The target is transcription elongation factor 1 homolog from Protostomia, or possibly one domain of it.

Target sequence: MKPLPTEFDCPFCEHPKTCEVLMNVKAKVGYIECRVCGENFQTSVHNLSLPVDVYADWIDACDEANRMFWARK

Starting minibinder sequence: DELHEAIVEAKRLVNKLINNATREQAREIIESLLEALERAGYYDAAEEVEELLRELEYSSPSDSLRELRYYMRPLQLKVNEARAAARRRASQ

A model of the two together, with the target as the first chain:
């Protein structure tokens, strides 16, 4: 069984393992930020959410936003 | 990789200078990105960035850099997808 990741590659600048998640379960907020380029994302979390869930939400949001942006051009 | 690095650097400078850029600093950022786009063959993106460069003469530097940043986010993701696709082809 391999350990769950706690640092993630930045989807923007592509520096490896530069993105760290901060979670405030009482406020139901998860936040992720790249320490190199400053790109960031905030999403809803709950008491069973993991850092990788916040990252996955960010990747999904990037994909959706990018698809919508270029479809309108 | 030249275009990727140019986008990363442009975003860094925009974030640093967004509220304090002189018109000349904003012009240099936009022109450097424009040149990288042209060298990389991203001509549609280059046209968009060239329009921002023209608009700089009639807009605040901060507004122009905000517009550039807005455009660079999807552009960067598109460039990253193209780089990933090229790496997959090279590993076949």
């Amino acid at each position: 069984m391999k350990p769950l990741p706690t640092e993630f590659d930045c989807p923007f600048c592509e520096h490896p393992k530069t993105c760290e998640v901060l979670m405030n379960v009482k406020a139901k907020v998860g936040y992720i930020e790249c320490r190199v380029c400053g790109e960031n994302f905030q999403t809803s979390v709950h008491n069973l959410s993991l850092p990788v869930d916040v990252y996955a939400d960010w990747i999904d949001a990037c994909d959706e936003a990018n698809r919508m942006f270029w479809a309108r051009k | 990789d030249e275009l990727h690095e140019a986008i990363v650097e442009a975003k860094r400078l925009v974030n640093k200078l967004i509220n304090n850029a002189t018109r000349e600093q904003a012009r240099e950022i936009i022109e450097s990105l424009l040149e990288a786009l042209e060298r990389a063959g991203y001509y549609d993106a280059a046209e968009e960035v060239e329009e921002l460069l023209r608009e700089l003469e009639y807009s605040s530097p901060s507004d122009s850099l905000r517009e550039l940043r807005y455009y660079m986010r999807p552009l960067q993701l598109k460039v990253n997808e193209a780089r990933a696709a090229a790496r997959r082809r090279a590993s076949q």

All structures and binding effects here are model predictions, and experiments might show otherwise.

Trial 1 introduces P74F+N80V into the starting design, the initial template, and the computed result is far weaker binding. In the template, binder Pro74 in helix 4 rests against target Phe69 and Trp70, while binder Asn80 hydrogen-bonds to the backbone of target Pro11 and Phe12. The variant has no reliable docked position. Valine cannot make those side-chain bonds and phenylalanine is much bulkier than proline, so either mutation could be responsible.

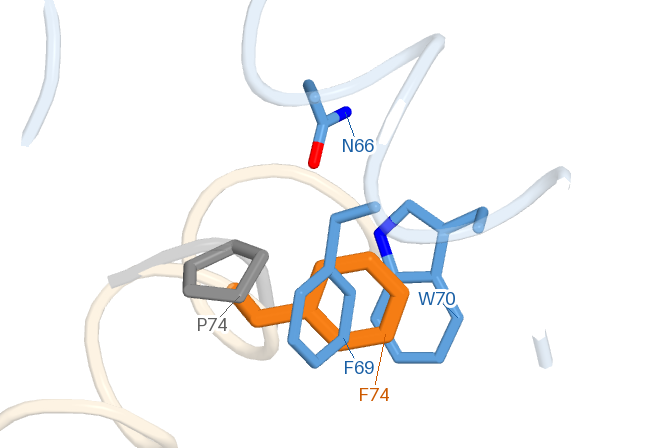
P74F, overlaid on the template's pose near target Asn66, Phe69 and Trp70, with the old side chain gray, the new one orange and target residues blue. These views use one predicted model apiece and draw its polar contacts as dashes; the text goes by what most predictions agree on, which may be fewer bonds.

With V8I+K11M in trial 2, the binder is predicted to bind more strongly. Both positions lie in helix 1. Binder Ile8 touches target Cys13, as valine did. Binder Met11 gives up lysine's salt bridge to target Glu39, but still lies against that residue and also reaches target Cys37. Nearby, binder Asn15 gains a hydrogen bond to Glu39. These additions may outweigh the lost charge pair, although neither mutation can be credited alone. This variant becomes the template.

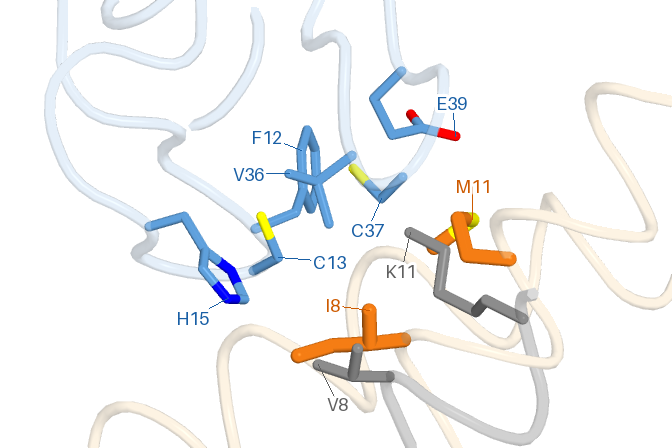
K11M and V8I beside target Phe12, Cys13, Cys37 and Glu39.

Carrying M72L in trial 3, the modelled complex appears less stable than the template's. Neither methionine nor leucine at this helix 4 position keeps a steady contact with the target, so the interface contacts do not explain the decline. Met72 stays in the binder.

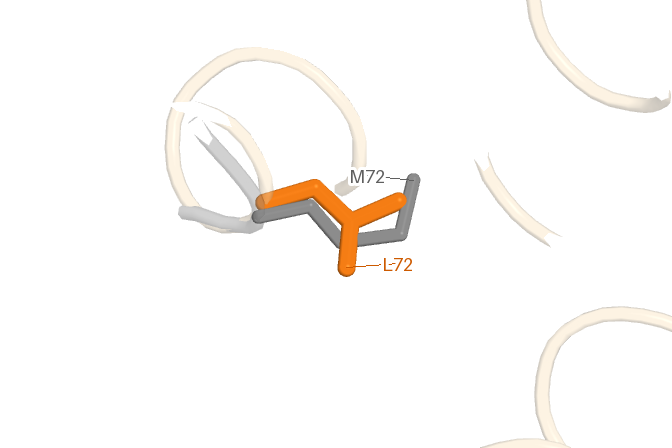
M72L, with no target residue near enough to be drawn.

Trial 4 tests M11V+L77M+R87I, for which the computation gives far weaker binding. In the template, binder Met11 contacts target Cys37 and Glu39, binder Leu77 sits against target Phe12 and Asn66, and binder Arg87 only grazes target Glu14. The variant cannot be placed with confidence. Two packing side chains change shape, but the effects of the three mutations cannot be separated.

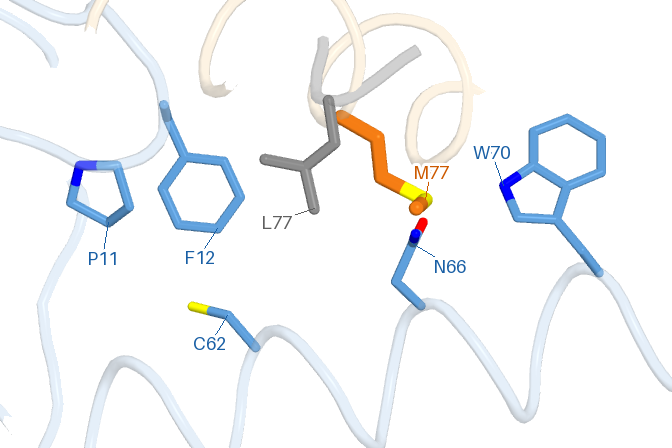
L77M, overlaid on the template's pose near target Phe12, Cys62 and Asn66.

Given Q76N in trial 5, the binder is expected to bind much less strongly. Binder Gln76, in helix 4, lies against target Phe12. The shorter asparagine keeps this contact and hydrogen-bonds to that residue's backbone. However, binder Leu77 loses its contact with target Phe12, and binder Arg73 its packing against target Glu39. Accommodating the shorter amide may cost more in neighboring packing than the hydrogen bond returns.

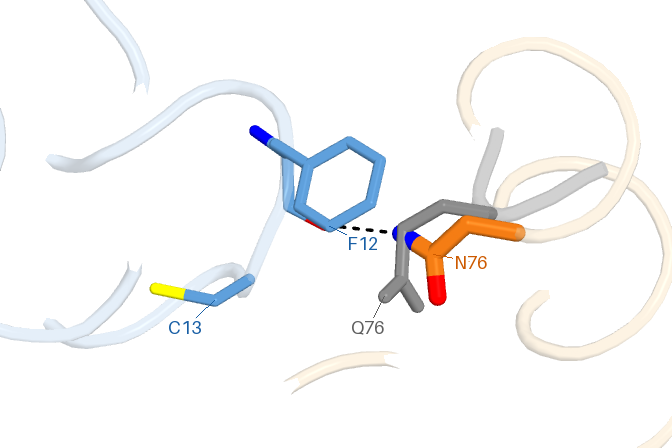
Q76N beside target Phe12 and Cys13.

With R73K in trial 6, the predicted complex looks far less stable than the template's. Binder Arg73, in helix 4, leans on target Phe12 and forms a salt bridge with target Glu39. Lysine preserves the charge, yet no dependable binding mode emerges. This suggests that the site needs arginine's longer reach or its flat guanidinium group, which can both pack and donate hydrogen bonds.

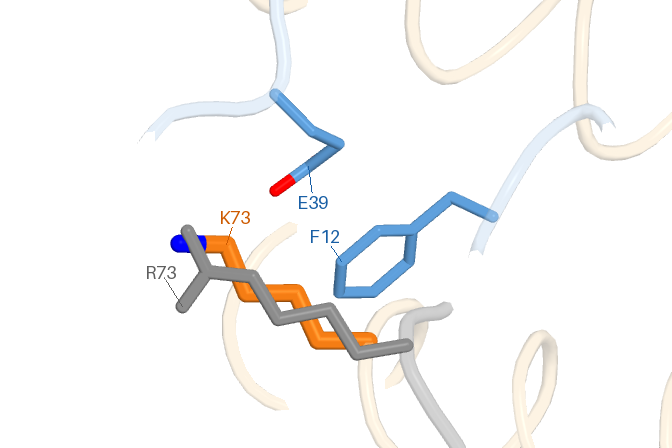
R73K beside target Phe12 and Glu39.

For I8A+R73M in trial 7, the computed binding is far weaker. Alanine trims the binder side chain that covers target Cys13, and methionine removes the charge that pairs with target Glu39. The variant's placement is uncertain. Given trial 6, losing the arginine could be enough, although alanine may contribute.

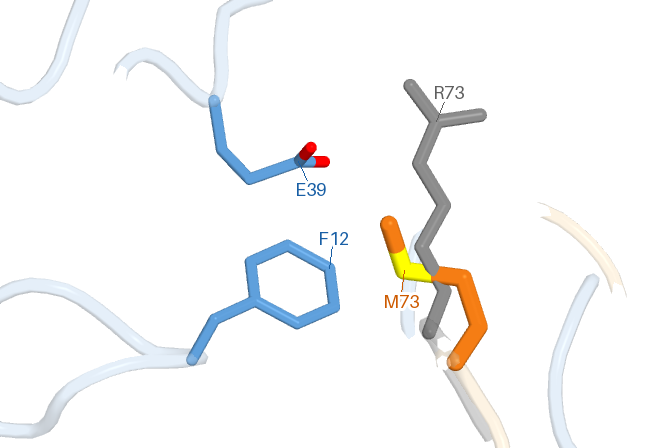
R73M, overlaid on the template's pose near target Phe12 and Glu39.

If the binder takes Y70N+P74M+R83N, as in trial 8, it is predicted to bind less strongly. Binder Met74 keeps proline's contacts with target Phe69 and Trp70 and extends to Ala65 and Asn66 on the same target helix. Meanwhile, binder Asn70 only brushes target Phe69, where tyrosine packed, and binder Asn83 loses arginine's salt bridge to target Glu14. Those losses plausibly outweigh methionine's wider reach, whose own value is unknown.

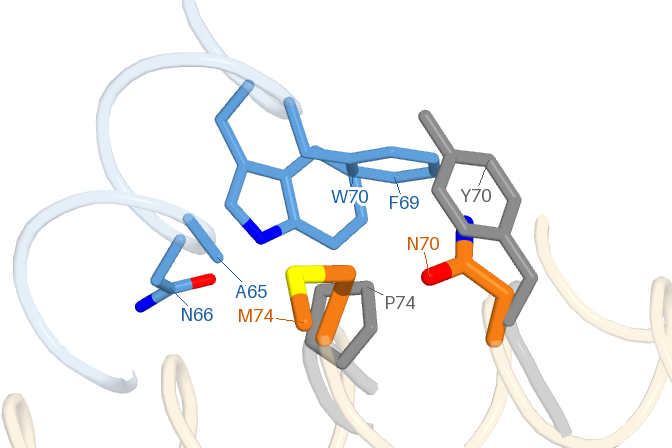
P74M and Y70N beside target Ala65, Asn66, Phe69 and Trp70.

Carrying R87L in trial 9, the modelled complex appears much less stable than the template's. Binder Arg87, late in helix 4, makes only marginal contact with target Glu14, yet the leucine variant has no well-defined place on the target. So light a contact does not explain the size of the effect, though longer-range attraction to the acidic target may play a part.

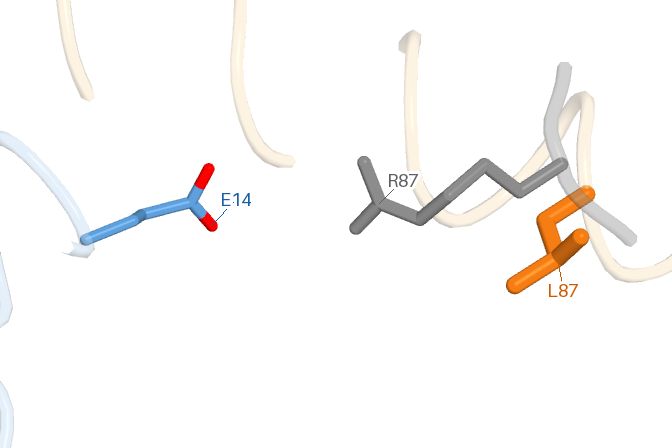
R87L, overlaid on the template's pose near target Glu14.

Trial 10 makes I8Y+R69D+Y70R, and the calculation gives far weaker binding. In the template, binder Ile8 and Tyr70 rest on target Cys13 and Phe69, respectively, and binder Arg69 skims target Glu39. No trustworthy arrangement is found for the variant. Crowding at binder position 8, a negative charge near target Glu39 and lost aromatic packing are all possible causes.

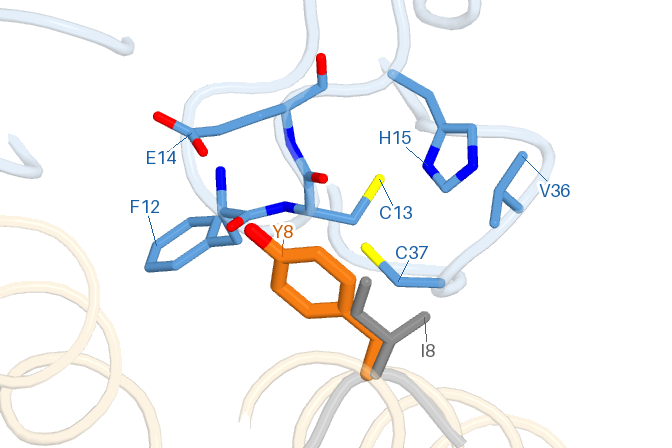
I8Y, overlaid on the template's pose near target Cys13, His15, Val36 and Cys37.

With Q76M in trial 11, the binder is expected to hold the target more strongly. Binder Met76 lies against target Phe12, as glutamine did, and the gain comes despite binder Met11 losing touch with target Cys37. Methionine is about as long as glutamine but nonpolar, which probably suits the aromatic ring better. The decline with the shorter, polar asparagine fits this reading. The variant becomes the template.

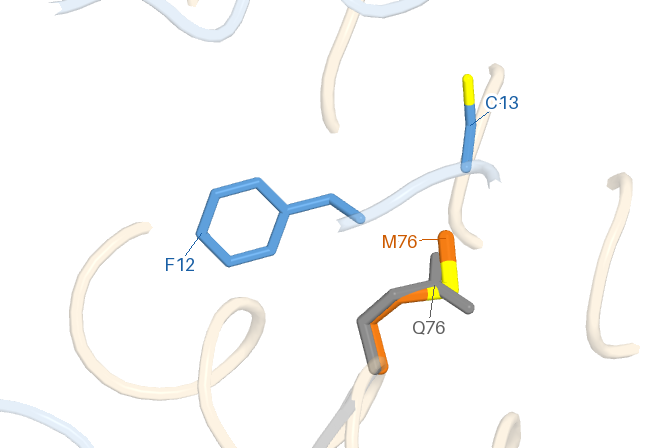
Q76M beside target Phe12 and Cys13.

Bearing P74S+R87W in trial 12, the predicted complex seems far less stable than the template's. A small polar serine replaces the binder proline facing target Phe69 and Trp70, and tryptophan removes the positive charge near target Glu14. The docking is too uncertain to assign new contacts. Since replacing binder Arg87 alone is costly in trial 9, serine cannot be singled out.

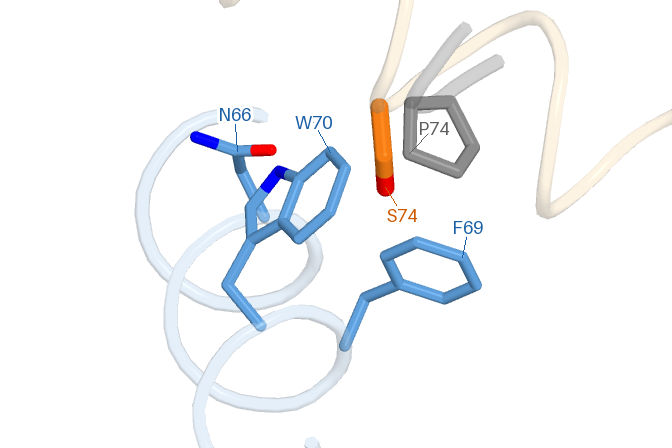
P74S beside target Asn66, Phe69 and Trp70.

For A21P+Y71F in trial 13, the computed binding is essentially unaltered. Binder position 21 is in a loop and has no lasting target contact with either residue. In helix 4, binder Phe71 touches target Phe69 more lightly than tyrosine does, so the hydroxyl seems to matter little. The template is retained.

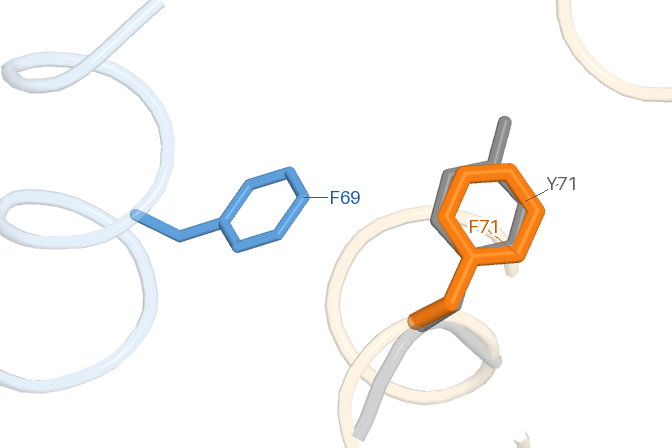
Y71F beside target Phe69.

Given M11W+R73F+M76D in trial 14, the binder is predicted to bind far less strongly. All three template residues contact target Phe12, and binder Met11 and Arg73 also meet target Glu39. The variant finds no convincing position. Added bulk, a missing salt bridge and a carboxylate facing an aromatic ring could each disrupt this patch.

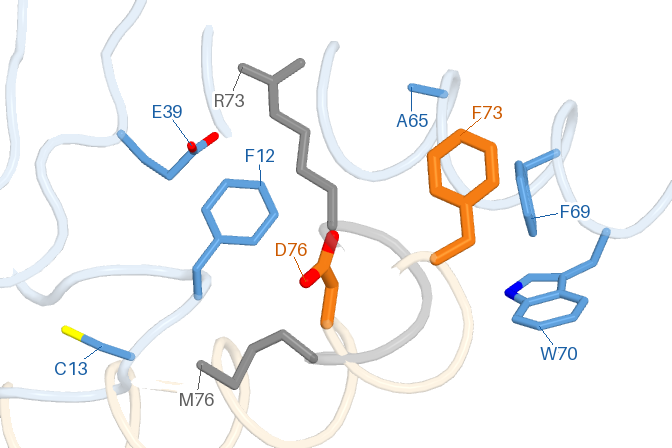
R73F and M76D, overlaid on the template's pose near target Phe12, Cys13 and Glu39.

Carrying E2D+I7L+K78E in trial 15, the modelled complex appears more stable than the template's. Binder positions 2 and 7, in helix 1, have no steady target contact before or after, and binder Glu78 only grazes target Trp70, where lysine packed. Elsewhere, binder His4 gains packing against target Cys13, and binder Met11 trades target Phe12 for Cys37. A small adjustment of helix 1 may be involved, but the contacts do not identify the responsible mutation. All three pass into the template.

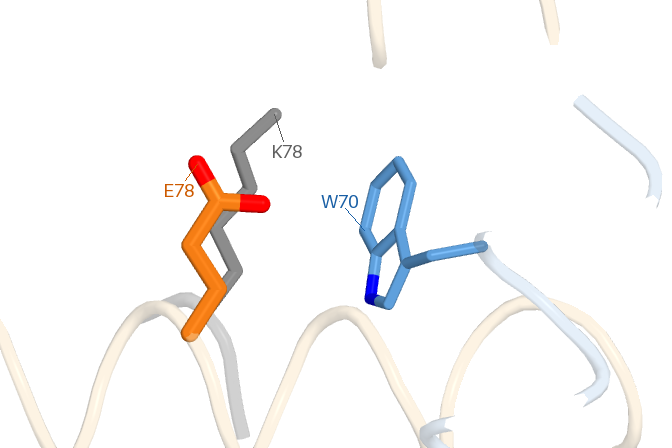
K78E beside target Trp70.

Trial 16 tests L77W+E78M, and the computed result is weaker binding. Binder Trp77 keeps leucine's contact with target Asn66 and reaches target Pro11, Cys62 and Asp63, but leaves Phe12. Binder Met78 restores packing against target Trp70. The broader contact may fail to compensate for leaving the phenylalanine, although neither mutation is tested alone.

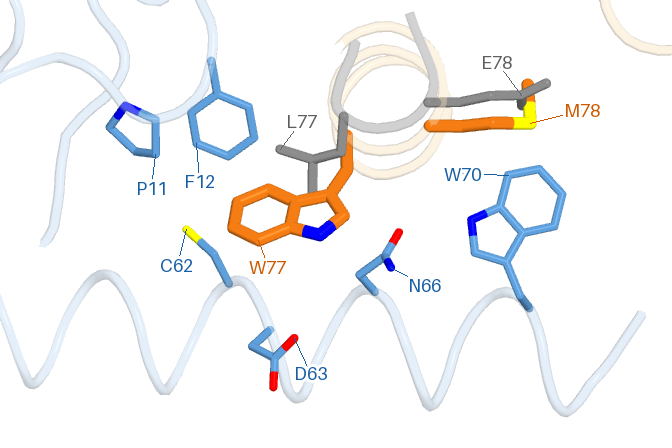
L77W and E78M beside target Pro11, Phe12, Cys62, Asp63, Asn66 and Trp70.

With P74V in trial 17, the binder is expected to bind much less strongly. Binder Pro74 nestles against target Phe69 and Trp70, whereas the valine variant cannot be docked reliably. A small nonpolar side chain is apparently not enough, and proline's ring shape or its effect on helix 4 may matter. Proline is not strictly required for docking, however, since the methionine variant in trial 8 keeps a defined interface.

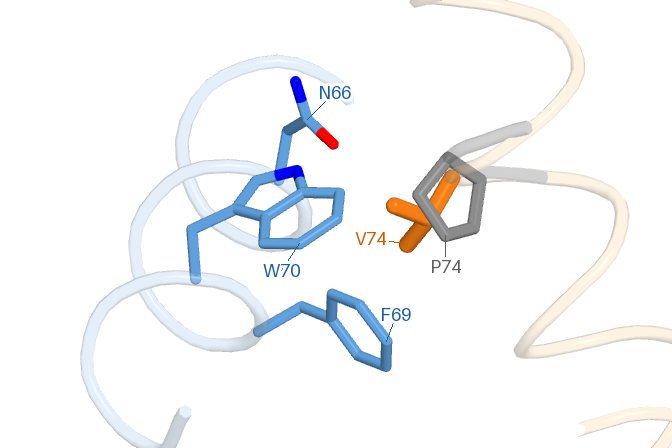
P74V beside target Asn66, Phe69 and Trp70.

The best design is that of trial 15, which carries E2D+I7L+V8I+K11M+Q76M+K78E relative to the start. It has a confidently modelled interface and is predicted to bind far better than the starting design.

Final sequence: DDLHEALIEAMRLVNKLINNATREQAREIIESLLEALERAGYYDAAEEVEELLRELEYSSPSDSLRELRYYMRPLMLEVNEARAAARRRASQ

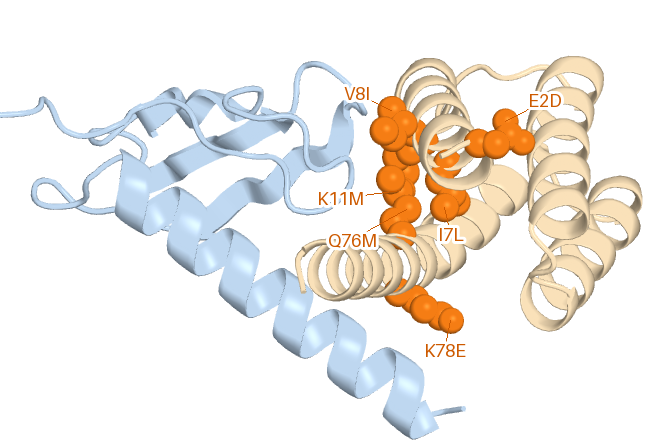
The whole final complex, with the target pale blue, the binder pale orange and side chains that differ from the start as orange spheres.

The predictions favor a binder that surrounds target Phe12 from helix 4, with methionine at position 76, leucine at 77 and, at 73, an arginine that also pairs with target Glu39. Binder Pro74 and aromatic residues at 70 and 71 cover the target's Phe69 and Trp70 patch. On helix 1, the medium-sized nonpolar Ile8 and Met11 meet target Cys13 and Cys37. Polar binder residues complete the interface: His4, Asn15 and Asn80 hydrogen-bond to the backbone of target loops, while Arg83 and Glu48 pair with target Glu14 and Lys73, respectively.

Single mutations in the binder argue against lysine at 73, valine at 74 and asparagine at 76, and also against leucine at 72 or 87, where direct contacts give little warning. Overall, the predictions favor preserving the packing around target Phe12 and the binder's arginines near target Glu39 and Glu14 over enlarging side chains merely to touch more of the target.